# Shaping a minibinder against a bacterial HIT domain protein

The target is a bacterial HIT domain-containing protein: MDNCIFCKIVNKEIPGKIIYEDDICLAFLDLSQTTDGHTLLIPKKHFKNVLETENATLSHMIIVAKDLANKIVKKTGAKGCHILTNANEAAGQTVPHFHIHIIPRFNESDSISINFTDRSKETDLDEIAHKILS

The starting binder is a 69-residue miniprotein: MKYVYYRARNKNGVELEVAYREEGDPYVVFARQGDRVLEFDAYSEKDAEYIVRYLLSQGFEVIERRERQ

The two are predicted to dock like this:
């Protein structure tokens, strides 16, 4: 677990473009720069994803993510951002070390497209809620 | 057992070698630059290829790639 690539970035064994660091977490620029300022915020301790991360770490990191997102949006001239995390392969998680993406958005035509299919006509909300609550 | 190897060079002539092999579910990635050797755990080929991509992004261009099953 401590041999993953993000752990090596935390330990300074390989370089990263670090833009924030405290005792709990570290933020560095994503390689792709799908939009300018696309940032990864990671805990220094290794957790697989958000579903397995300790509450104290999550609580700290969401506040850091908010502060970083505000700074990044301002400094890049973005008009908004995503703050998102992917848990497990089905959601597109590739590196098994918890990370929060901060992705600036500039307009509808920038490099990012997210599509949600409206399935409201095909679903029963009472049935779904019952499955979750049972 | 899959094995993938990259040799790459930066603008200063410094070479980087990166290789990974399938070991059941996990992959092990090895990288060497001069006397410095790093080892990474990777949990899929996509994870291993992300590690390769990250290391190459440090200014290295691939000059040789080999793969064997």
């Amino acid at each position: 677990m401590d041999n993953c690539i993000f752990c090596k970035i935390v330990n300074k064994e390989i370089p990263g473009k670090i833009i924030y660091e405290d005792d709990i977490c570290l933020a560095f620029l994503d390689l792709s720069q799908t939009t300018d300022g696309h940032t990864l915020l990671i805990p220094k301790k290794h957790f697989k994803n958000v579903l397995e991360t300790e509450n104290a770490t999550l609580s700290h990191m969401i506040i850091v993510a908010k502060d970083l997102a505000n700074k990044i949006v301002k400094k890049t001239g973005a008009k908004g951002c995503h703050i998102l995390t992917n848990a497990n392969e089905a959601a597109g998680q590739t590196v098994p070390h918890f990370h929060i993406h901060i992705i600036p958005r500039f307009n509808e035509s920038d490099s990012i497209s997210i599509n949600f299919t409206d399935r409201s006509k095909e679903t029963d909300l009472d049935e779904i809620a019952h499955k979750i609550l049972s | 057992m899959k094995y993938v190897y990259y040799r790459a060079r930066n603008k200063n002539g410094v070479e980087l070698e990166v290789a990974y092999r399938e070991e059941g579910d996990p992959y092990v990635v090895f990288a060497r630059q001069g006397d410095r050797v790093l080892e990474f755990d990777a949990y899929s080929e996509k994870d291993a290829e992300y590690i390769v991509r990250y290391l190459l992004s440090q200014g290295f261009e691939v000059i040789e790639r080999r793969e064997r099953q």

The site centres on a hydrophobic patch formed by the target's helical I5, F6 and I9, with I14, P15, F28 and L31 nearby. The target's N3, K8 and E13 offer polar partners, and a separate loop presents T94, V95 and P96.

The binder meets this surface mainly with its fourth strand and its helix. Along the strand, R36, E39 and D41 hydrogen-bond to the target's E13, K8 and N3, respectively, while F40 rests against I5, K8 and I14. From the helix, Y50, I51 and Y54 converge on the target's I5. Two binder loop residues flank the helix, Y43 against the target's P96 and Q58 against its P15.

All the structures and outcomes here are computed predictions, with no experimental test behind them. Each round modifies the running best, which at first is the starting design.

## Strand 4 and the helix

Is the binder improved by L38K and E39W, both on strand 4? It appears not: predicted binding worsens, and the starting design stays. L38 only grazes the target's E13 and I14, whereas K38 hydrogen-bonds to the backbone of E13. But the binder's R36 loses its own bond to that backbone, and W39 gives up the backbone hydrogen bond to the target's K8 for only marginal contact with N3 and K8. The strand seems to lose more than it gains.

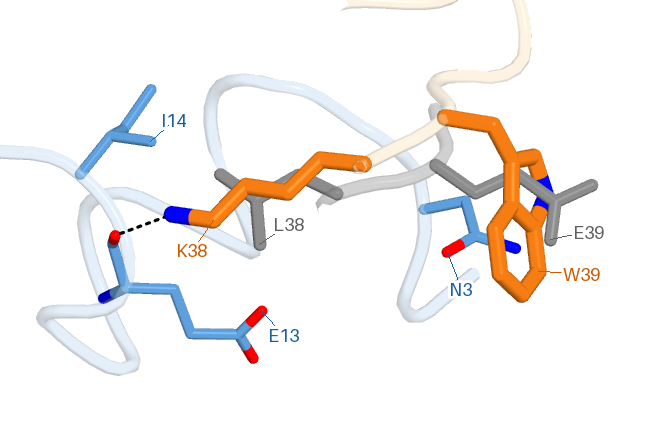
L38K and E39W beside the target's N3, E13 and I14, with old side chains in gray, new ones in orange and target residues in blue. Here and below, any dashes link polar atoms that lie close in one sampled model; some don't hold up in repeat predictions, and the text doesn't count them.

Would I51P and R53E, in the helix, leave binding unaffected? No, predicted binding drops sharply, and the pair is discarded. Beforehand, I51 sits against the target's I5 and R53 just brushes L31; afterwards, the binder cannot be placed reliably. Proline lacks the backbone NH that a helix needs for hydrogen bonding, so it is the natural suspect, though the charge reversal could also contribute.

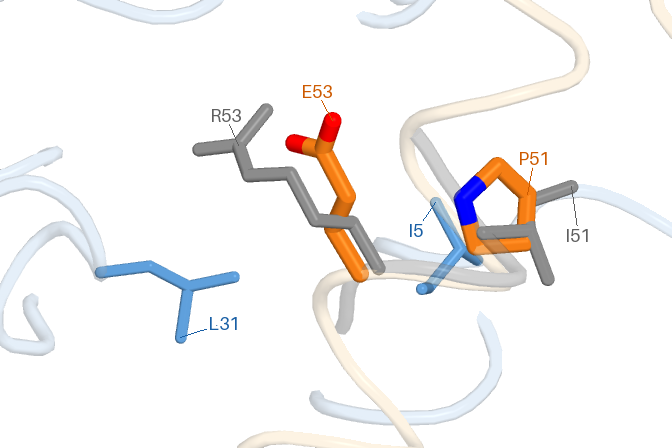
I51P and R53E with the target's I5 and L31.

Does D47E, near the start of the helix, help, hurt or do nothing? It helps predicted binding and joins the running best. D47 hardly reaches the target's T94, V95 and P96, while E47 settles against all three. Glutamate carries the same charge on a chain one methylene longer, so the gain probably comes from reach.

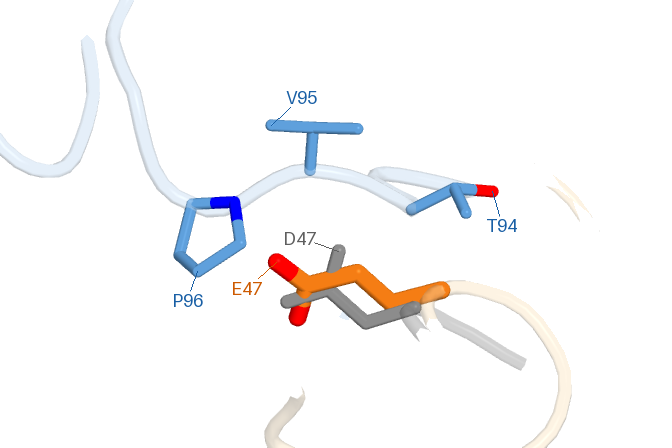
D47E beside the target's T94, V95 and P96.

Is the binder improved by Q58M, in the loop after the helix? It appears not: predicted binding hardly changes, so Q58 stays. Both side chains lie against the target's P15. Trading an amide for a similarly flexible nonpolar chain seems to add little there.

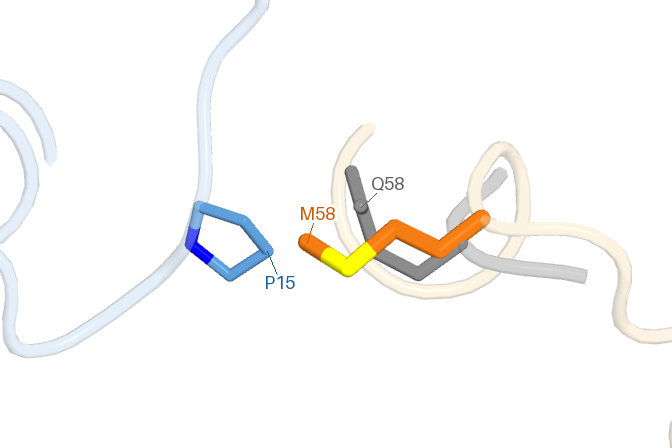
Q58M next to the target's P15.

Is it true that E39P, on strand 4, would leave binding unaffected? Yes, the prediction is essentially unchanged, and E39 is kept. The backbone hydrogen bond to the target's K8 survives. Proline still has a carbonyl to accept such a bond, which may explain why the glutamate side chain is dispensable here, while the earlier tryptophan variant, which loses the bond, fares worse.

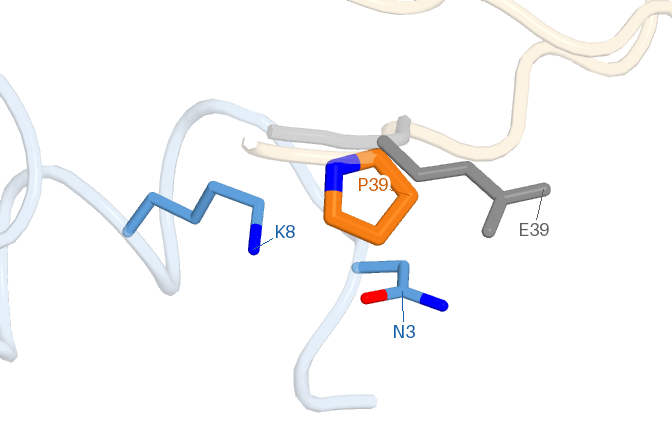
E39P with the target's N3 and K8.

How do F40L on the strand and Q58I in the loop rate: helpful, harmful or neutral? Harmful to predicted binding, so neither is kept. The leucine still meets the target's I5, K8 and I14, and the isoleucine still meets P15. The binder's L38 and L55 gain contact with the target's I14, but R36 and E39 lose their hydrogen bonds and E47 slips off the target's T94. A smaller side chain at 40 may let the strand shift, although Q58I could share the blame.

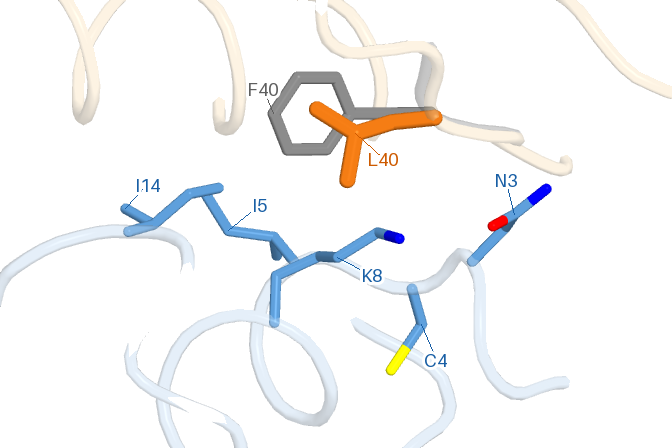
F40L among the target's N3, C4, I5, K8 and I14.

## Around the target's T94 to P96 loop

Is the binder improved by D41E on the strand together with E47L in the helix? Apparently not: predicted binding holds level, and the running best stands. Binder position 41 keeps its contact with the target's N3, including a hydrogen bond between backbones that either side chain can support. L47 covers the target's T94, V95 and P96 as glutamate does, and the binder's K46 now touches T94. This suggests that position 47 can do its job without a negative charge.

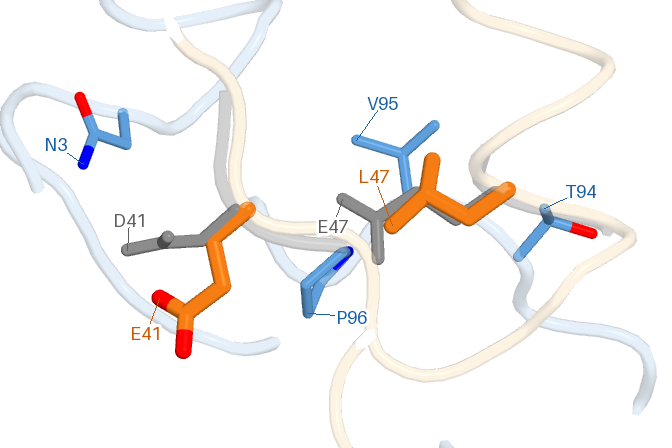
D41E and E47L with the target's N3, T94, V95 and P96.

Would binding be unaffected by F40W and E47R? No, it is predicted to fall steeply, and both are dropped. F40 normally nestles against the target's I5, K8 and I14, and E47 against T94 to P96, but this variant has no dependable bound arrangement to inspect. Tryptophan may be too bulky, or arginine's long, positive side chain may suit the loop poorly. The round cannot separate the two.

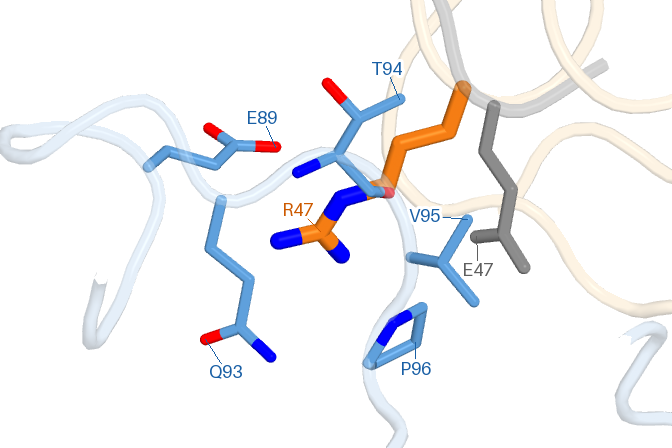
E47R with the target's E89, Q93, T94, V95 and P96.

Does Y50F, in the helix, help, hurt or make no difference? It makes no real difference to predicted binding, so Y50 remains. Either ring lies against the target's I5, F6 and V95. Only the hydroxyl is removed, which implies that the ring supplies the useful contact with these nonpolar neighbours.

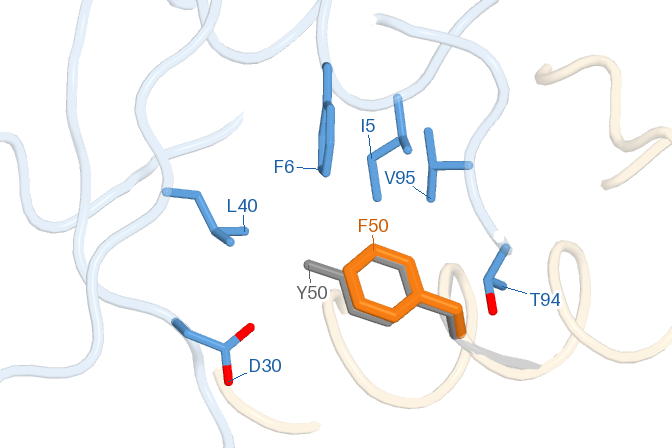
Y50F among target residues including I5, F6, T94 and V95.

Is the binder improved by Y43E, in the loop before the helix, combined with E47L? It appears so: predicted binding rises, and both enter the running best. E43 touches the target's P96 as tyrosine does, L47 keeps the contacts with T94, V95 and P96, and the binder's K46 gains one with T94.

E47L and the K46 contact also appear in the neutral round with D41E. That points toward Y43E, but it is never tried alone, and the contacts do not explain the difference.

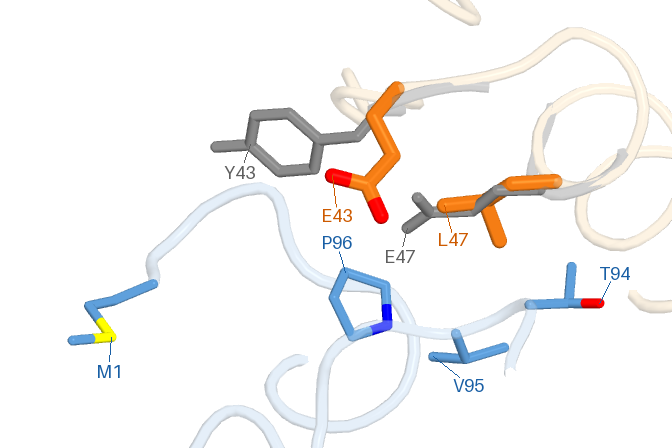
Y43E and E47L with the target's M1, T94, V95 and P96.

Is it true that E43D and L47F would leave binding as it is? No, predicted binding drops, so E43 and L47 stay. The shorter D43 loses its firm contact with the target's P96 and only skims that loop. F47 keeps T94, V95 and P96 and extends to the target's I5, while the binder's Y50 loses contact with I5. Too little reach at 43, crowding from 47, or both could account for the decline.

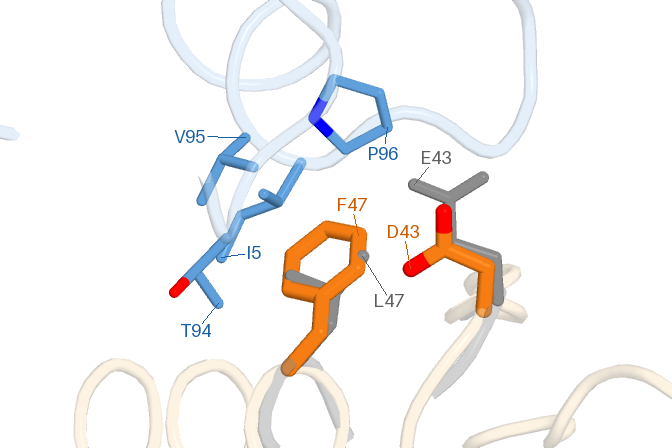
E43D and L47F beside the target's I5, T94, V95 and P96.

## The helix, its following loop and the target's P15

Are P26S on strand 3 and Q58F in the loop helpful, harmful or neutral? Helpful, by prediction, and both are carried forward. Binder position 26 has no lasting contact with the target before or after, while position 58 stays against the target's P15. Aromatic rings often stack well on proline, making F58 a plausible source of the gain, but an indirect effect of S26 on the binder's fold cannot be excluded.

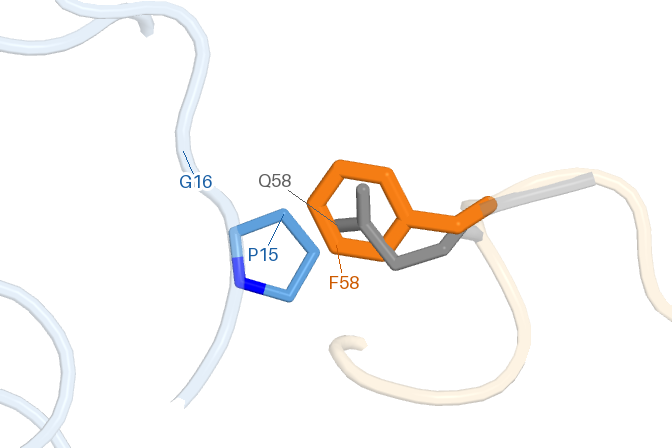
Q58F next to the target's P15 and G16.

Is the binder improved by L47R and Y54F, both in the helix? It appears not: predicted binding is far worse, and neither is adopted. In the running best, L47 covers the target's T94 to P96, while Y54 presses on I5, I9 and I14 and hydrogen-bonds to the backbone of P15. The variant yields no trustworthy complex. Phenylalanine lacks the hydroxyl for that bond, but arginine at 47 also features in an earlier steep drop, so either could be responsible.

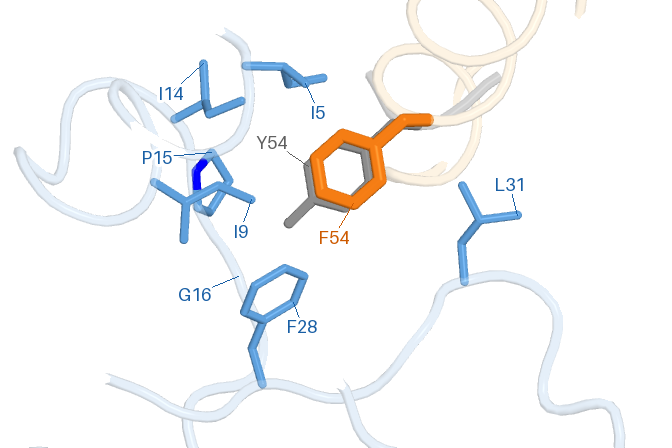
Y54F among target residues including I5, I9, I14 and P15.

Would F58Y leave binding unaffected? Yes, predicted binding is essentially the same, and F58 stays. Tyrosine keeps the ring against the target's P15 and adds a hydrogen bond to its backbone. That bond may merely repay the cost of taking the polar groups out of water.

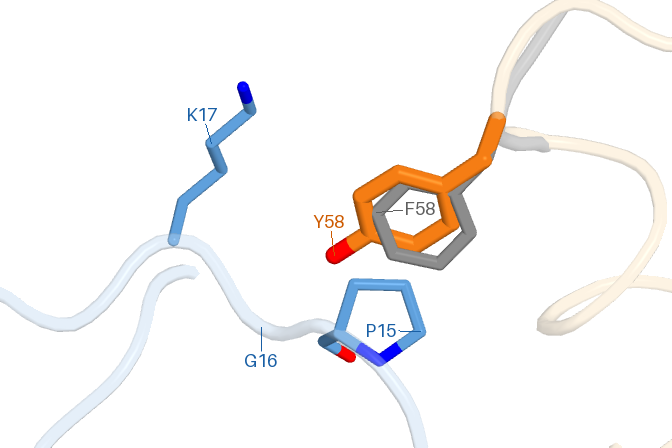
F58Y with the target's P15, G16 and K17.

Do K46R in the helix and F60Y in the following loop help, hurt or change nothing? They are predicted to be neutral and are left behind. Arginine rests on the target's T94 just as lysine does, and neither ring at binder position 60 makes sustained contact. Both substitutions are conservative, which fits the result.

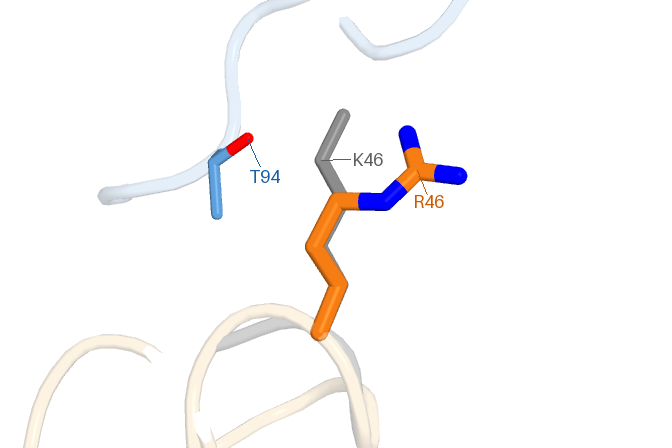
K46R beside the target's T94.

Is the binder improved by Y54R alone? It appears not: modelled binding worsens greatly, and Y54 is retained. Arginine keeps contact with the target's I5 and I9 but trades I14 for F28 and L31, and its hydrogen bond goes to the backbone of L29 instead of P15. The likely problem is that a charge now sits in a hydrophobic patch where an aromatic ring fits well, a cost the new contacts do not seem to cover.

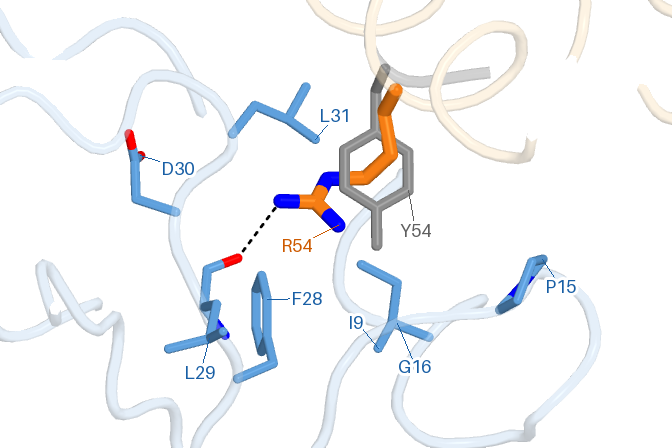
Y54R among target residues including I9, P15, F28, L29 and L31.

Is it true that Y50I and Y54R together would leave binding unaffected? No, predicted binding falls far below the running best, and the pair is set aside. I50 touches the target's T94 in place of I5 and V95. R54 meets the target's I5, I9, F28 and L31, now without a hydrogen bond. The binder's S57 gains contact with the target's L31, while L55 loses I14. Since Y54R is so damaging alone, the effect of Y50I remains unclear.

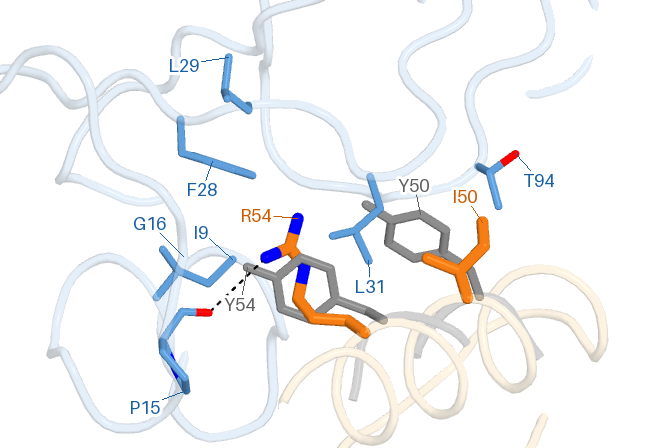
Y50I and Y54R with target residues including I9, P15, F28, L31 and T94.

## What this target wants from a binder

The best design overall carries P26S, Y43E, D47L (by way of glutamate) and Q58F: MKYVYYRARNKNGVELEVAYREEGDSYVVFARQGDRVLEFDAESEKLAEYIVRYLLSFGFEVIERRERQ

It is predicted to bind far better than the starting design, and its interface is modelled with confidence.

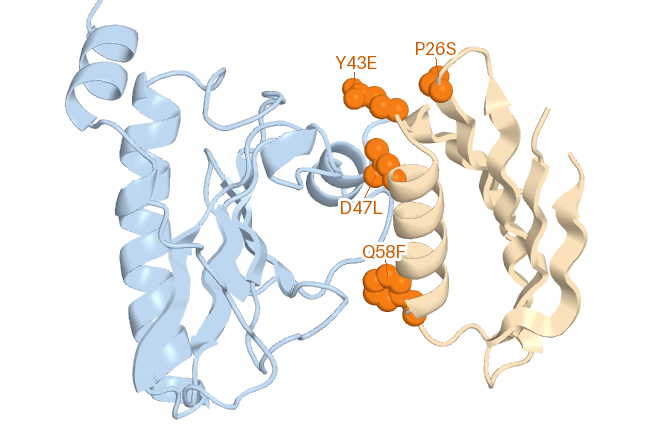
The final complex, with the target in pale blue, the binder in pale orange and side chains that differ from the start as orange spheres.

The predictions favor an aromatic core, with the binder's F40, Y50 and Y54, supported by I51 and L55, covering the target's patch around I5, I9 and I14. Tyrosine at 54 supplies both a ring and a hydrogen bond to the backbone of the target's P15, while position 50 accepts tyrosine or phenylalanine. They also favor keeping strand 4's hydrogen bonds from R36, E39 and D41 to the target's E13, K8 and N3.

At the edges, the favored binder has leucine or glutamate at 47 to reach the target's T94 to P96 loop, glutamate at 43 beside P96, and phenylalanine or tyrosine at 58 against P15. The gains involving 43 and 58 come from paired substitutions, so those preferences are less certain.

The clearest thing to avoid is arginine at 54. Paired substitutions also lower predicted binding when they include proline within the helix, arginine or phenylalanine at 47, aspartate at 43, tryptophan at 39, or leucine or tryptophan in place of F40.